# Design review: a minibinder against a DUF2969 protein

The target was a DUF2969 domain-containing protein from Secundilactobacillus.

Target sequence: MSKKNQPIGVAIDEVQQGELTVLQVSIKDDVIGVIKPLDKTFEVDIEGDQPVKVKTQDDGIEYLIQAYNLHH

Starting design, a 78-residue minibinder: SRIEVSVDEETEKVIMAIVEEFYEKVKEVRKKYPGDEKADREVILEMWAEGIKILKEKYPDNRFAVYYFLFQFGEAIN

Co-folded model of the target and the binder:
Amino acid sequence: MSKKNQPIGVAIDEVQQGELTVLQVSIKDDVIGVIKPLDKTFEVDIEGDQPVKVKTQDDGIEYLIQAYNLHH
Amino acid sequence: SRIEVSVDEETEKVIMAIVEEFYEKVKEVRKKYPGDEKADREVILEMWAEGIKILKEKYPDNRFAVYYFLFQFGEAIN
């Protein structure tokens, strides 16, 4: 049986807020957090938590998936 | 626009082999130190860091490999 690329339950949506591109990360159709650009960094926001700053978008996505795993 | 995280079949096989190996290490810690939340957290963090390092080195142009690993490892340990 040939296996095609199988998406996992992680999705990344680009949402425009004015000129800013905000990333909205979802796991199993639930939004787990957003990544907002700042001048030289990115801000990772999880509802109920204080914002965290990361150097790249990739770091932000990794942080969100790890945080999700710690709360399961 | 929306991007769903996926990897090709060959990459998936590599990632799942790492997940299985690292989950075995987690199970060993859980067996040796049953109920020890500190030991559990420590091995999980170690396996995350190691997996990220391996996959960034092996697939430097495929950021989805890391995201795929993190999700699948999370499913295995939870």
């Amino acid at each position: 049986m040939s296996k095609k690329n199988q998406p996992i339950g992680v999705a990344i949506d680009e949402v425009q807020q004015g000129e800013l591109t905000v990333l909205q990360v979802s796991i199993k159709d639930d939004v787990i957090g957003v990544i907002k650009p700042l001048d030289k960094t990115f801000e990772v926001d999880i509802e109920g938590d204080q914002p965290v700053k990361v150097k790249t978008q990739d770091d932000g996505i990794e942080y969100l998936i790890q945080a999700y795993n710690l709360h399961h | 626009s929306r991007i769903e995280v996926s990897v090709d079949e060959e990459t998936e096989k590599v990632i799942m082999a790492i997940v299985e190996e690292f989950y075995e290490k987690v199970k060993e810690v859980r067996k040796k130190y049953p109920g020890d939340e500190k030991a559990d957290r420590e091995v999980i963090l170690e396996m995350w860091a190691e997996g990220i390092k391996i996959l960034k080195e092996k697939y430097p142009d495929n950021r989805f490999a890391v995201y795929y690993f993190l999700f699948q490892f999370g499913e295995a340990i939870n």

All structures and binding effects described here came from computation, with no experiment behind them.

The binder's first strand ran alongside a target strand, with S1, I3 and V5 making backbone hydrogen bonds to target E14, I12, V10 and I8. Its third helix laid V66, Y67 and L70 against the target helix bearing I61, E62 and I65, while F71 reached target I8, V10, I27 and K28. From the second helix, W48 touched target Q66, N69 and L70. Salt bridges joined binder R2 to target D13 and D29, K56 to E62, R63 to D58 and E75 to K28.

Each step mutated the working design, the best binder up to that point, and was compared with it.

## The third helix and its neighbours

Step 1 gave the binder R2S and L70R, and it was predicted to bind far worse. S2 hydrogen-bonded to target D13 but gave up the arginine's salt bridges. R70 gained a salt bridge to target E62, yet put a charge beside target I65, where leucine had supplied a nonpolar surface. Either change could have been costly.

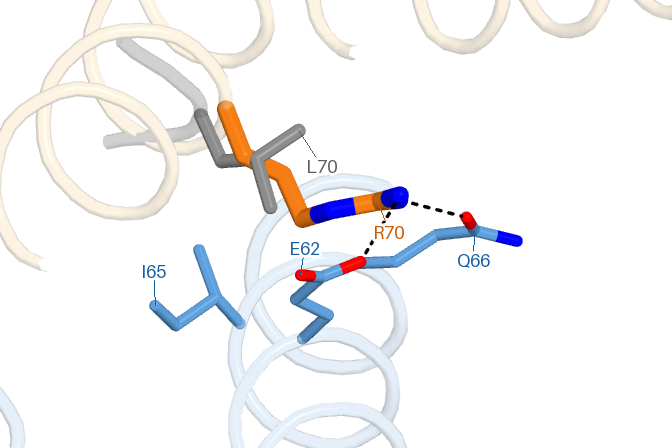
Binder L70R beside target E62, I65 and Q66, with the old side chain gray, the new one orange and target residues blue. The close-ups each come from a single predicted structure, whose polar contacts are dashed; the discussion ignores those that don't recur across predictions.

Step 2, the I3W and Y67V variant, brought no clear gain or loss in predicted binding. W3 kept the strand pairing and added contact with target I12 and E14. V67 reached only target I61, losing the tyrosine's hold on D58, E62 and I65. Gains and losses may have cancelled, and the starting design stayed in place.

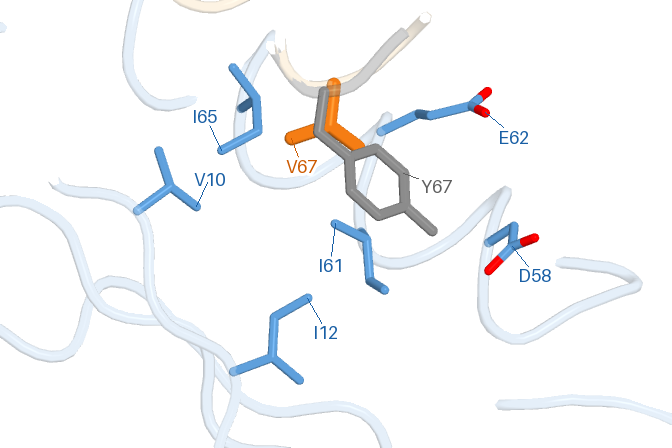
Binder Y67V with target V10, I12, D58, I61, E62 and I65.

Step 3, F71R with N78L, was computed to be strongly affinity-reducing. R71 brought a positive charge into the nonpolar patch of target I8, V10 and I27, close to the equally positive K28, and binder E75 lost its bridge to that lysine. Repulsion was a plausible cause, although L78 also gave up a hydrogen bond to the backbone of target N69.

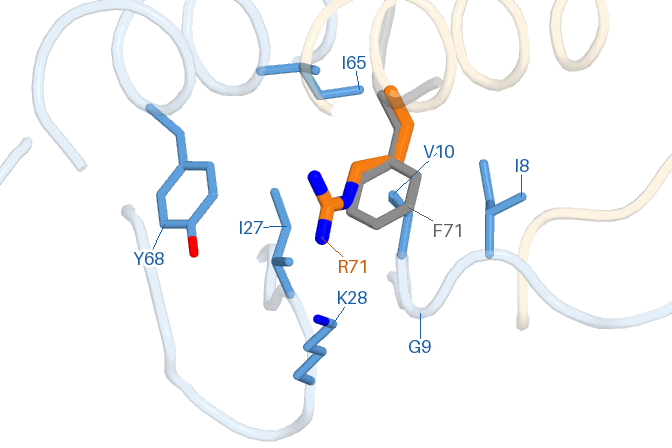
Binder F71R among target I8, G9, V10, I27, K28, I65 and Y68.

Following R63K and L70F in step 4, predicted binding was greatly reduced. K63 still paired with target D58, though with less packing, and F70 touched the same target residues as leucine. The contacts hardly explained so large a drop; a rigid ring may have fitted poorly against the target helix.

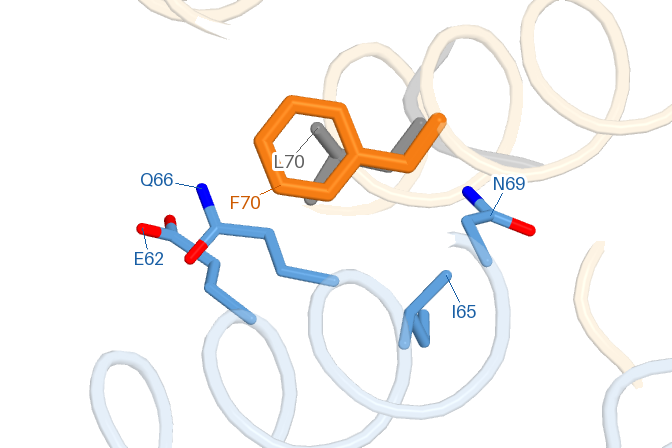
Binder L70F against target E62, I65, Q66 and N69.

For step 5's E4R and L70G variant, the predicted strength of binding grew. R4 lay against target P7 as the glutamate had. G70 lost all side-chain packing but kept the backbone hydrogen bond to target N69, and binder I44 and L45 now met target L70, with L45 also reaching Q66. The second helix may have settled closer, or the added positive charge may have helped. Both mutations entered the working design.

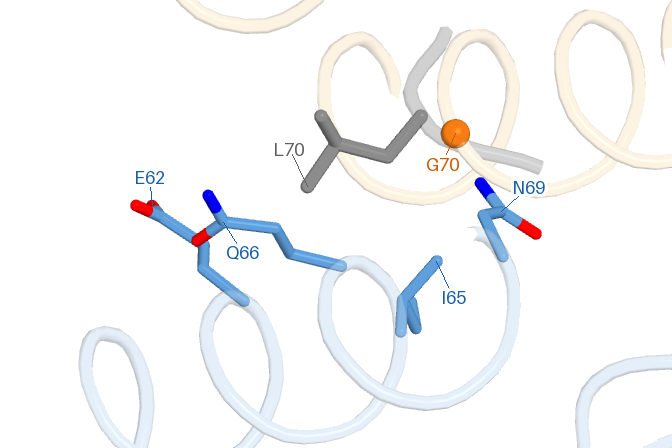
Binder L70G beside target E62, I65, Q66 and N69.

In step 6, the I3T and G70L variant kept about the same predicted affinity and was not adopted. T3 preserved the backbone bond to target I12. Leucine regained target E62, I65 and Q66, while the new contacts of binder I44 and L45 disappeared. The two ways of packing looked roughly equivalent, unless the threonine masked a difference.

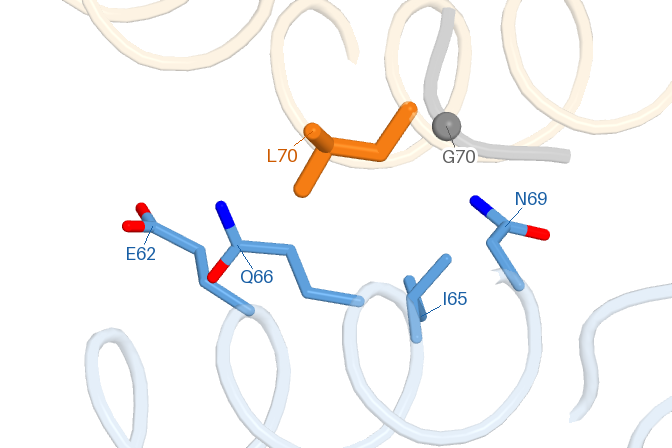
Binder G70L beside target E62, I65, Q66 and N69.

## The loop after the strand

With S6P and D8P in step 7, the binder was expected to bind far worse. Both original residues had only grazed the target, around N5 to P7, and neither proline made steady contact. Next door, binder V5 lost its backbone bonds to target I8 and V10, and R4 left target P7. Proline restricts the backbone, so the pair probably pulled the end of the strand out of alignment.

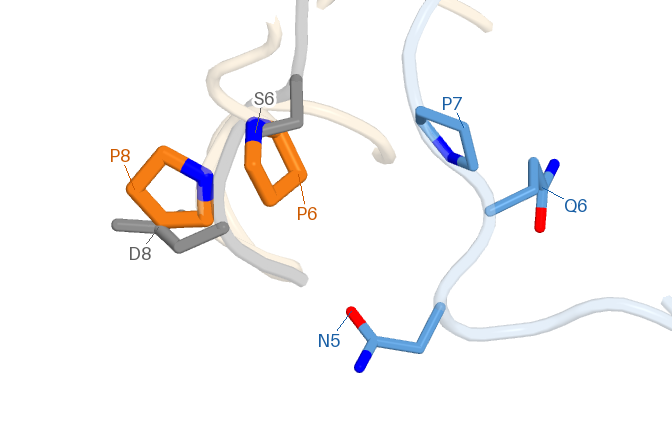
Binder S6P and D8P near target N5, Q6 and P7.

## The third helix and the C-terminus

Step 8, the G70F and E75Q variant, was dropped, with much weaker predicted binding. F70 met target E62 and I65, but binder I44 and L45 lost their target contacts. Neutral Q75 could not maintain the salt bridge to target K28. As in step 4, phenylalanine at 70 accompanied a large loss, though again it did not come alone.

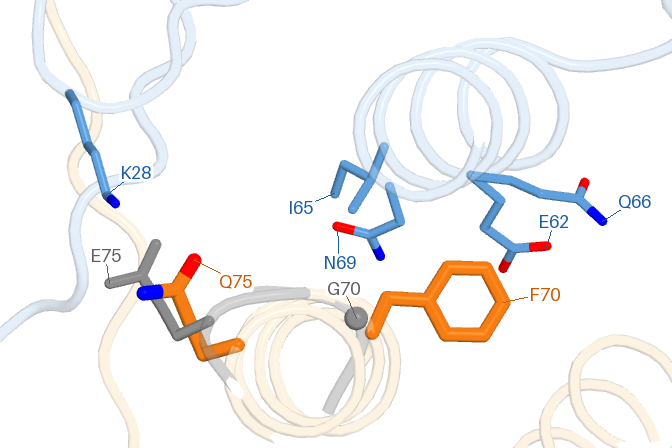
Binder G70F and E75Q with target K28, E62, I65, Q66 and N69.

Step 9, E75R with N78Y, was modelled as sharply affinity-reducing. Y78 rested on target H72 just as the asparagine had in the working design, whereas R75 lost steady contact with the target. Replacing the acidic partner of target K28 with a like charge was the likelier cause.

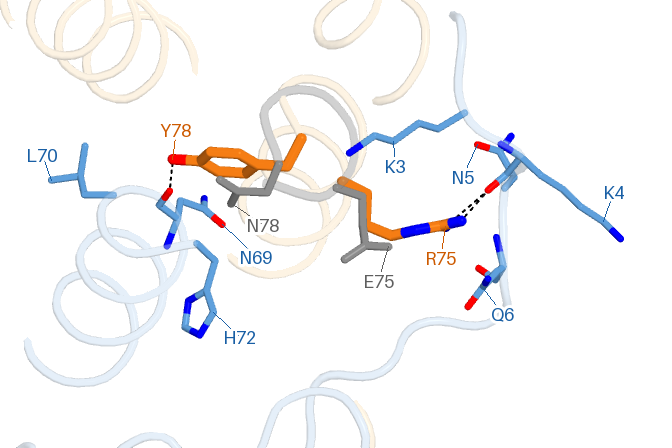
Binder N78Y and E75R with target K3, K4, N5, Q6, N69, L70 and H72.

## Around the target's aspartates and nonpolar patches

Following R2F and R63N in step 10, predicted binding was essentially unaltered, and the working design stood. F2 still covered target A11 and D13, and N63 lay against target D58, but both salt bridges were gone. Those charge pairs seemed dispensable when packing remained.

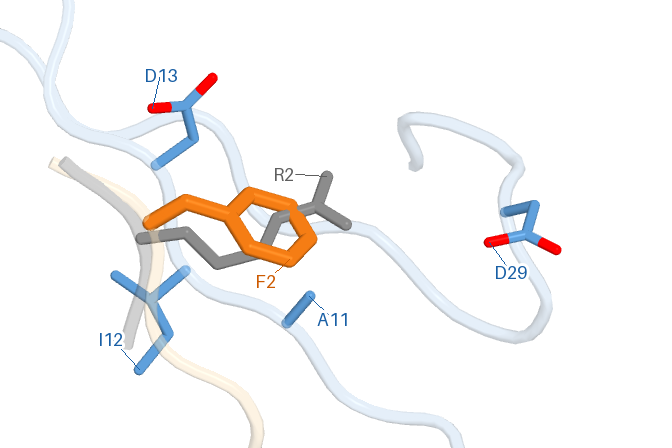
Binder R2F over target A11, I12, D13 and D29.

For Y67F with F71Y in step 11, computed binding strengthened. F67 gave up the hydrogen bond to target D58 and the contact with I12, and sat along D58, I61, E62 and I65. Y71 kept the phenylalanine's partners, target I8, G9, V10, I27 and K28. A plain ring may have suited the isoleucines near 67, while a hydroxyl could be accommodated near the lysine at 71. Both mutations were carried forward.

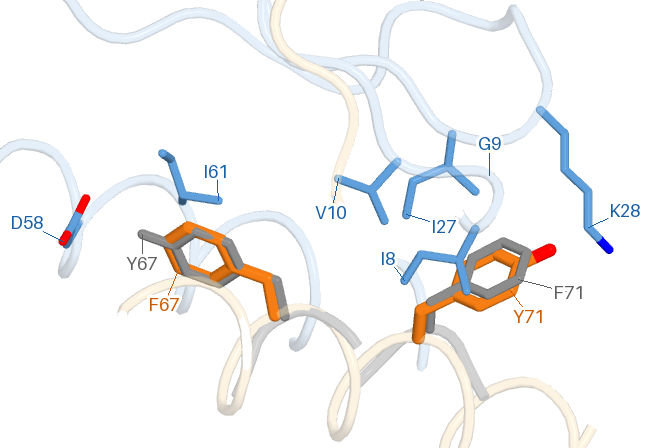
Binder F71Y and Y67F with target I8, G9, V10, I27, K28, D58 and I61.

In step 12, the D8F and F67Y variant lost predicted affinity. F8 made new contacts with target S2, K3 and K4, but removed an acidic group from beside those lysines. Y67 recovered its hydrogen bond to target D58. Neither added interaction was enough to make the pair favorable.

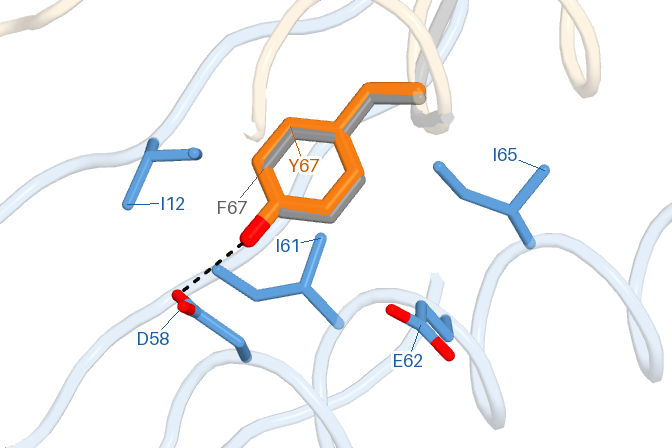
Binder F67Y with target I12, D58, I61, E62 and I65.

Given R4E and F67Y in step 13, the binder was predicted to bind worse. E4 touched target P7 as arginine had, and Y67 bonded to target D58 while shifting from E62 toward I12. With step 12, this hinted that phenylalanine suited position 67 in this setting, though the charge reversal could also have mattered.

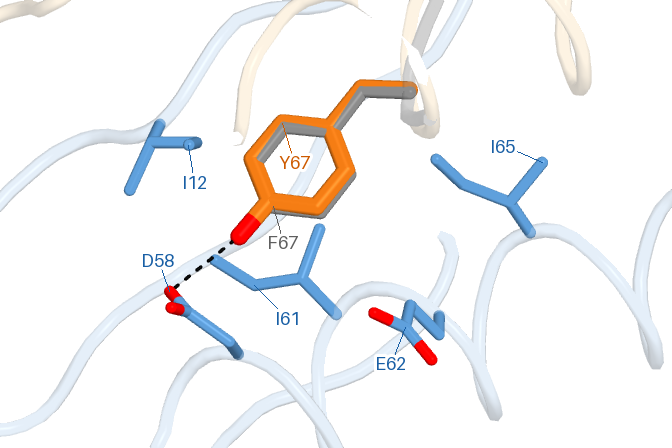
Binder F67Y shown with target I12, D58, I61, E62 and I65.

## The paired strand

Step 14, the I3L and R63A variant, was set aside as a far worse predicted binder. Its placement on the target was too uncertain to read contacts from. Previously I3 had paired with target I12, and R63 had formed a salt bridge to target D58. Both positions had tolerated other residues, so the cause remained unclear.

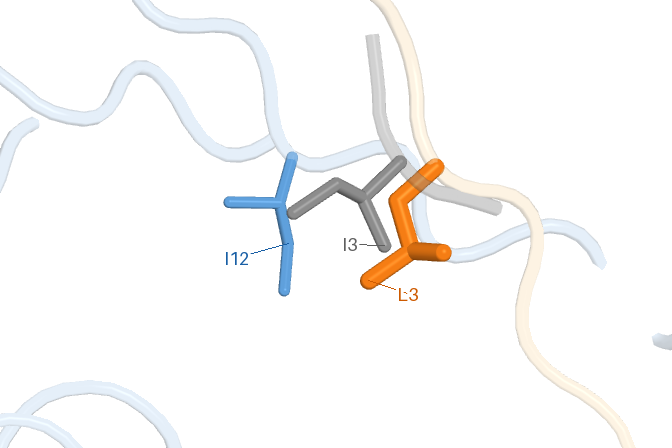
Binder I3L beside target I12.

Step 15, I3W with E9L, came out affinity-neutral in the model and was not kept. W3 again added contact with target I12 and E14 on top of its backbone bond, while L9, like the glutamate, only brushed the target's N-terminus. Extra bulk at position 3 brought no evident benefit.

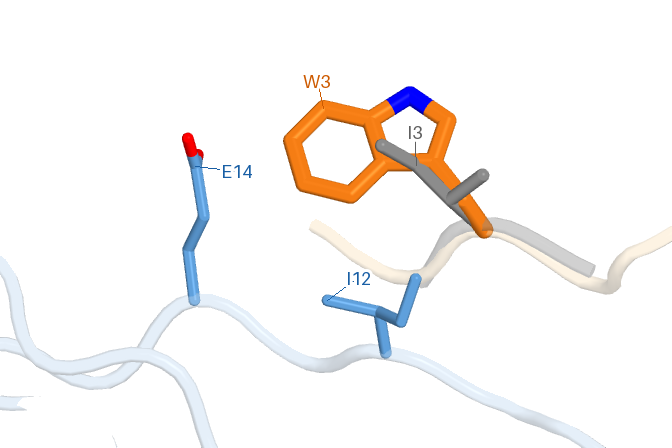
Binder I3W against target I12 and E14.

Following R2L and V5A in step 16, predicted binding was reduced. L2 lost target A11 and the salt bridge to D13. A5 held on to target V10 but lost both packing and backbone bonding with I8, and binder Y68 and Y71 lost I8 as well. Since step 10 had tolerated an uncharged residue at 2, a loosened nonpolar cluster around target I8 was the more likely explanation.

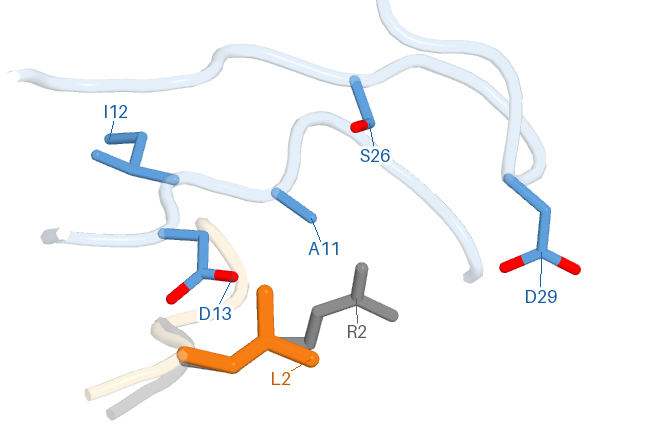
Binder R2L near target A11, I12, D13, S26 and D29.

## The second helix and its neighbours

For step 17's W48Q and G70L variant, predicted binding grew stronger. In the working design, W48 had covered target E62, I65 and Q66. L70 took over that surface, while the slimmer Q48 stayed on Q66 and hydrogen-bonded to target N69, and binder I52 also reached Q66. Leucine had brought no gain alongside tryptophan in step 6, so the two new side chains may have shared the space better. Both joined the working design, despite the loss of backbone hydrogen bonds to target V10 and from binder N78 to target N69.

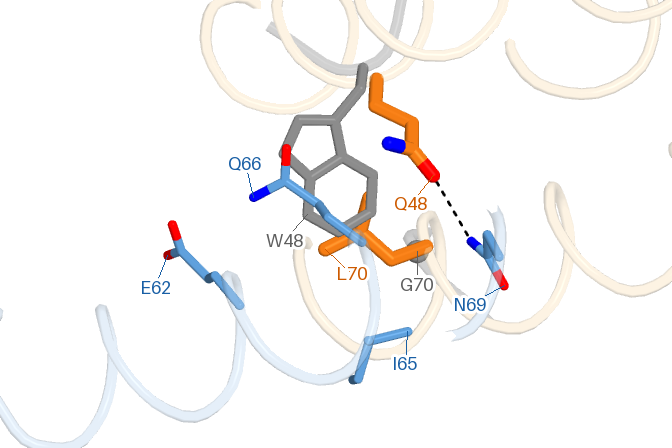
Binder W48Q and G70L with target E62, I65, Q66 and N69.

In step 18, the Q48F and F67Y variant held roughly the same predicted affinity and was not adopted. F48 traded the hydrogen bond for packing across target Q66, N69 and L70, and Y67 bonded to target D58 again. Glutamine at 48 therefore seemed replaceable, and any advantage of F67 appeared to depend on its surroundings.

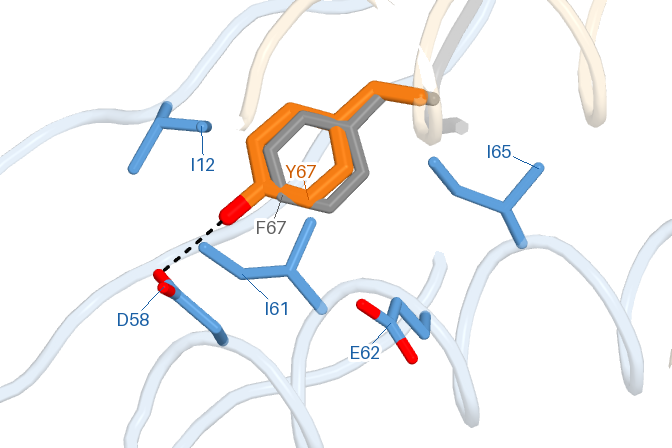
Binder F67Y alongside target I12, D58, I61, E62 and I65.

With I3V and R41Y in step 19, the binder was expected to bind about as before. V3 kept the backbone bond to target I12 but lost side-chain contact with it, and Y41 touched target L70 as arginine had. The interface changed little, and the working design was retained.

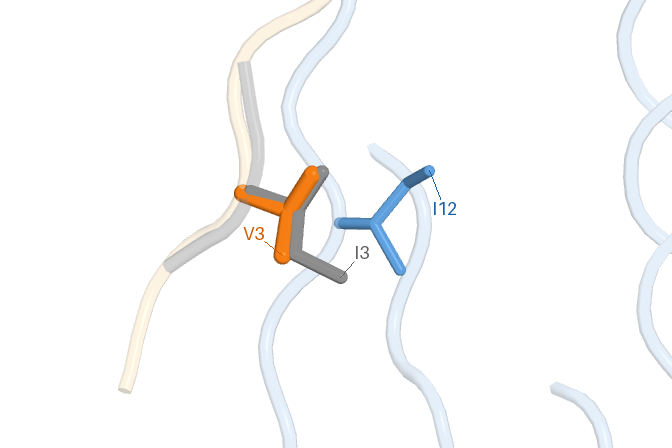
Binder I3V beside target I12.

## The complete interface

The best design came from step 17. It carried E4R, W48Q, Y67F and F71Y, with leucine restored at 70, and was predicted to bind far better than the start, in a confidently modelled pose.

Final design: SRIRVSVDEETEKVIMAIVEEFYEKVKEVRKKYPGDEKADREVILEMQAEGIKILKEKYPDNRFAVFYFLYQFGEAIN

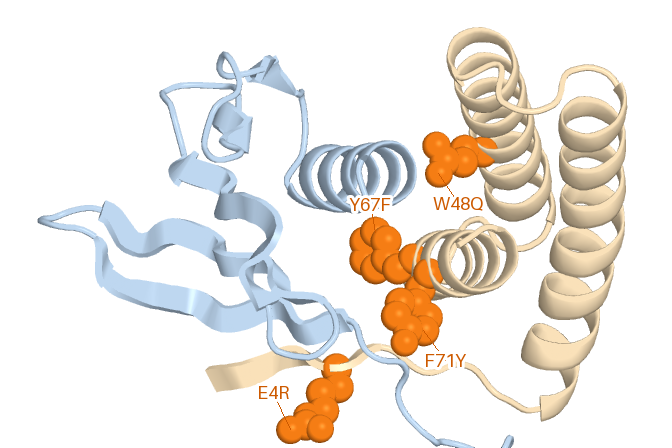
The final complex, with the target pale blue, the binder pale orange and side chains that differ from the start as orange spheres.

## What this target wants

The predictions favored a binder that pairs a strand with target residues 8 to 14 and covers the adjoining nonpolar surface with a helix. On the strand, binder position 3 worked mainly through its backbone, accepting isoleucine, valine, threonine or tryptophan, while valine at 5 filled out the cluster around target I8. Arginine at 4 was part of a gain but had no clear partner for its charge.

On the third helix, the models favored aromatic rings at 67 and 71, best as F67 against target I61 and I65 and Y71 over target I8, V10 and I27. Leucine at 70 did best with glutamine or phenylalanine at 48, and glycine at 70 was workable beside tryptophan. Glutamate at 75, facing target K28, looked more worth keeping than the salt bridges from positions 2 and 63, although its bridge lapsed in step 2 without a net loss.

The predictions argued against arginine or phenylalanine at 70, positive charge at 71 or 75, shrinking V5, prolines in the loop after the strand, and I3L combined with R63A. Every mutation was tried as one of a pair, so these single-position preferences remain inferences.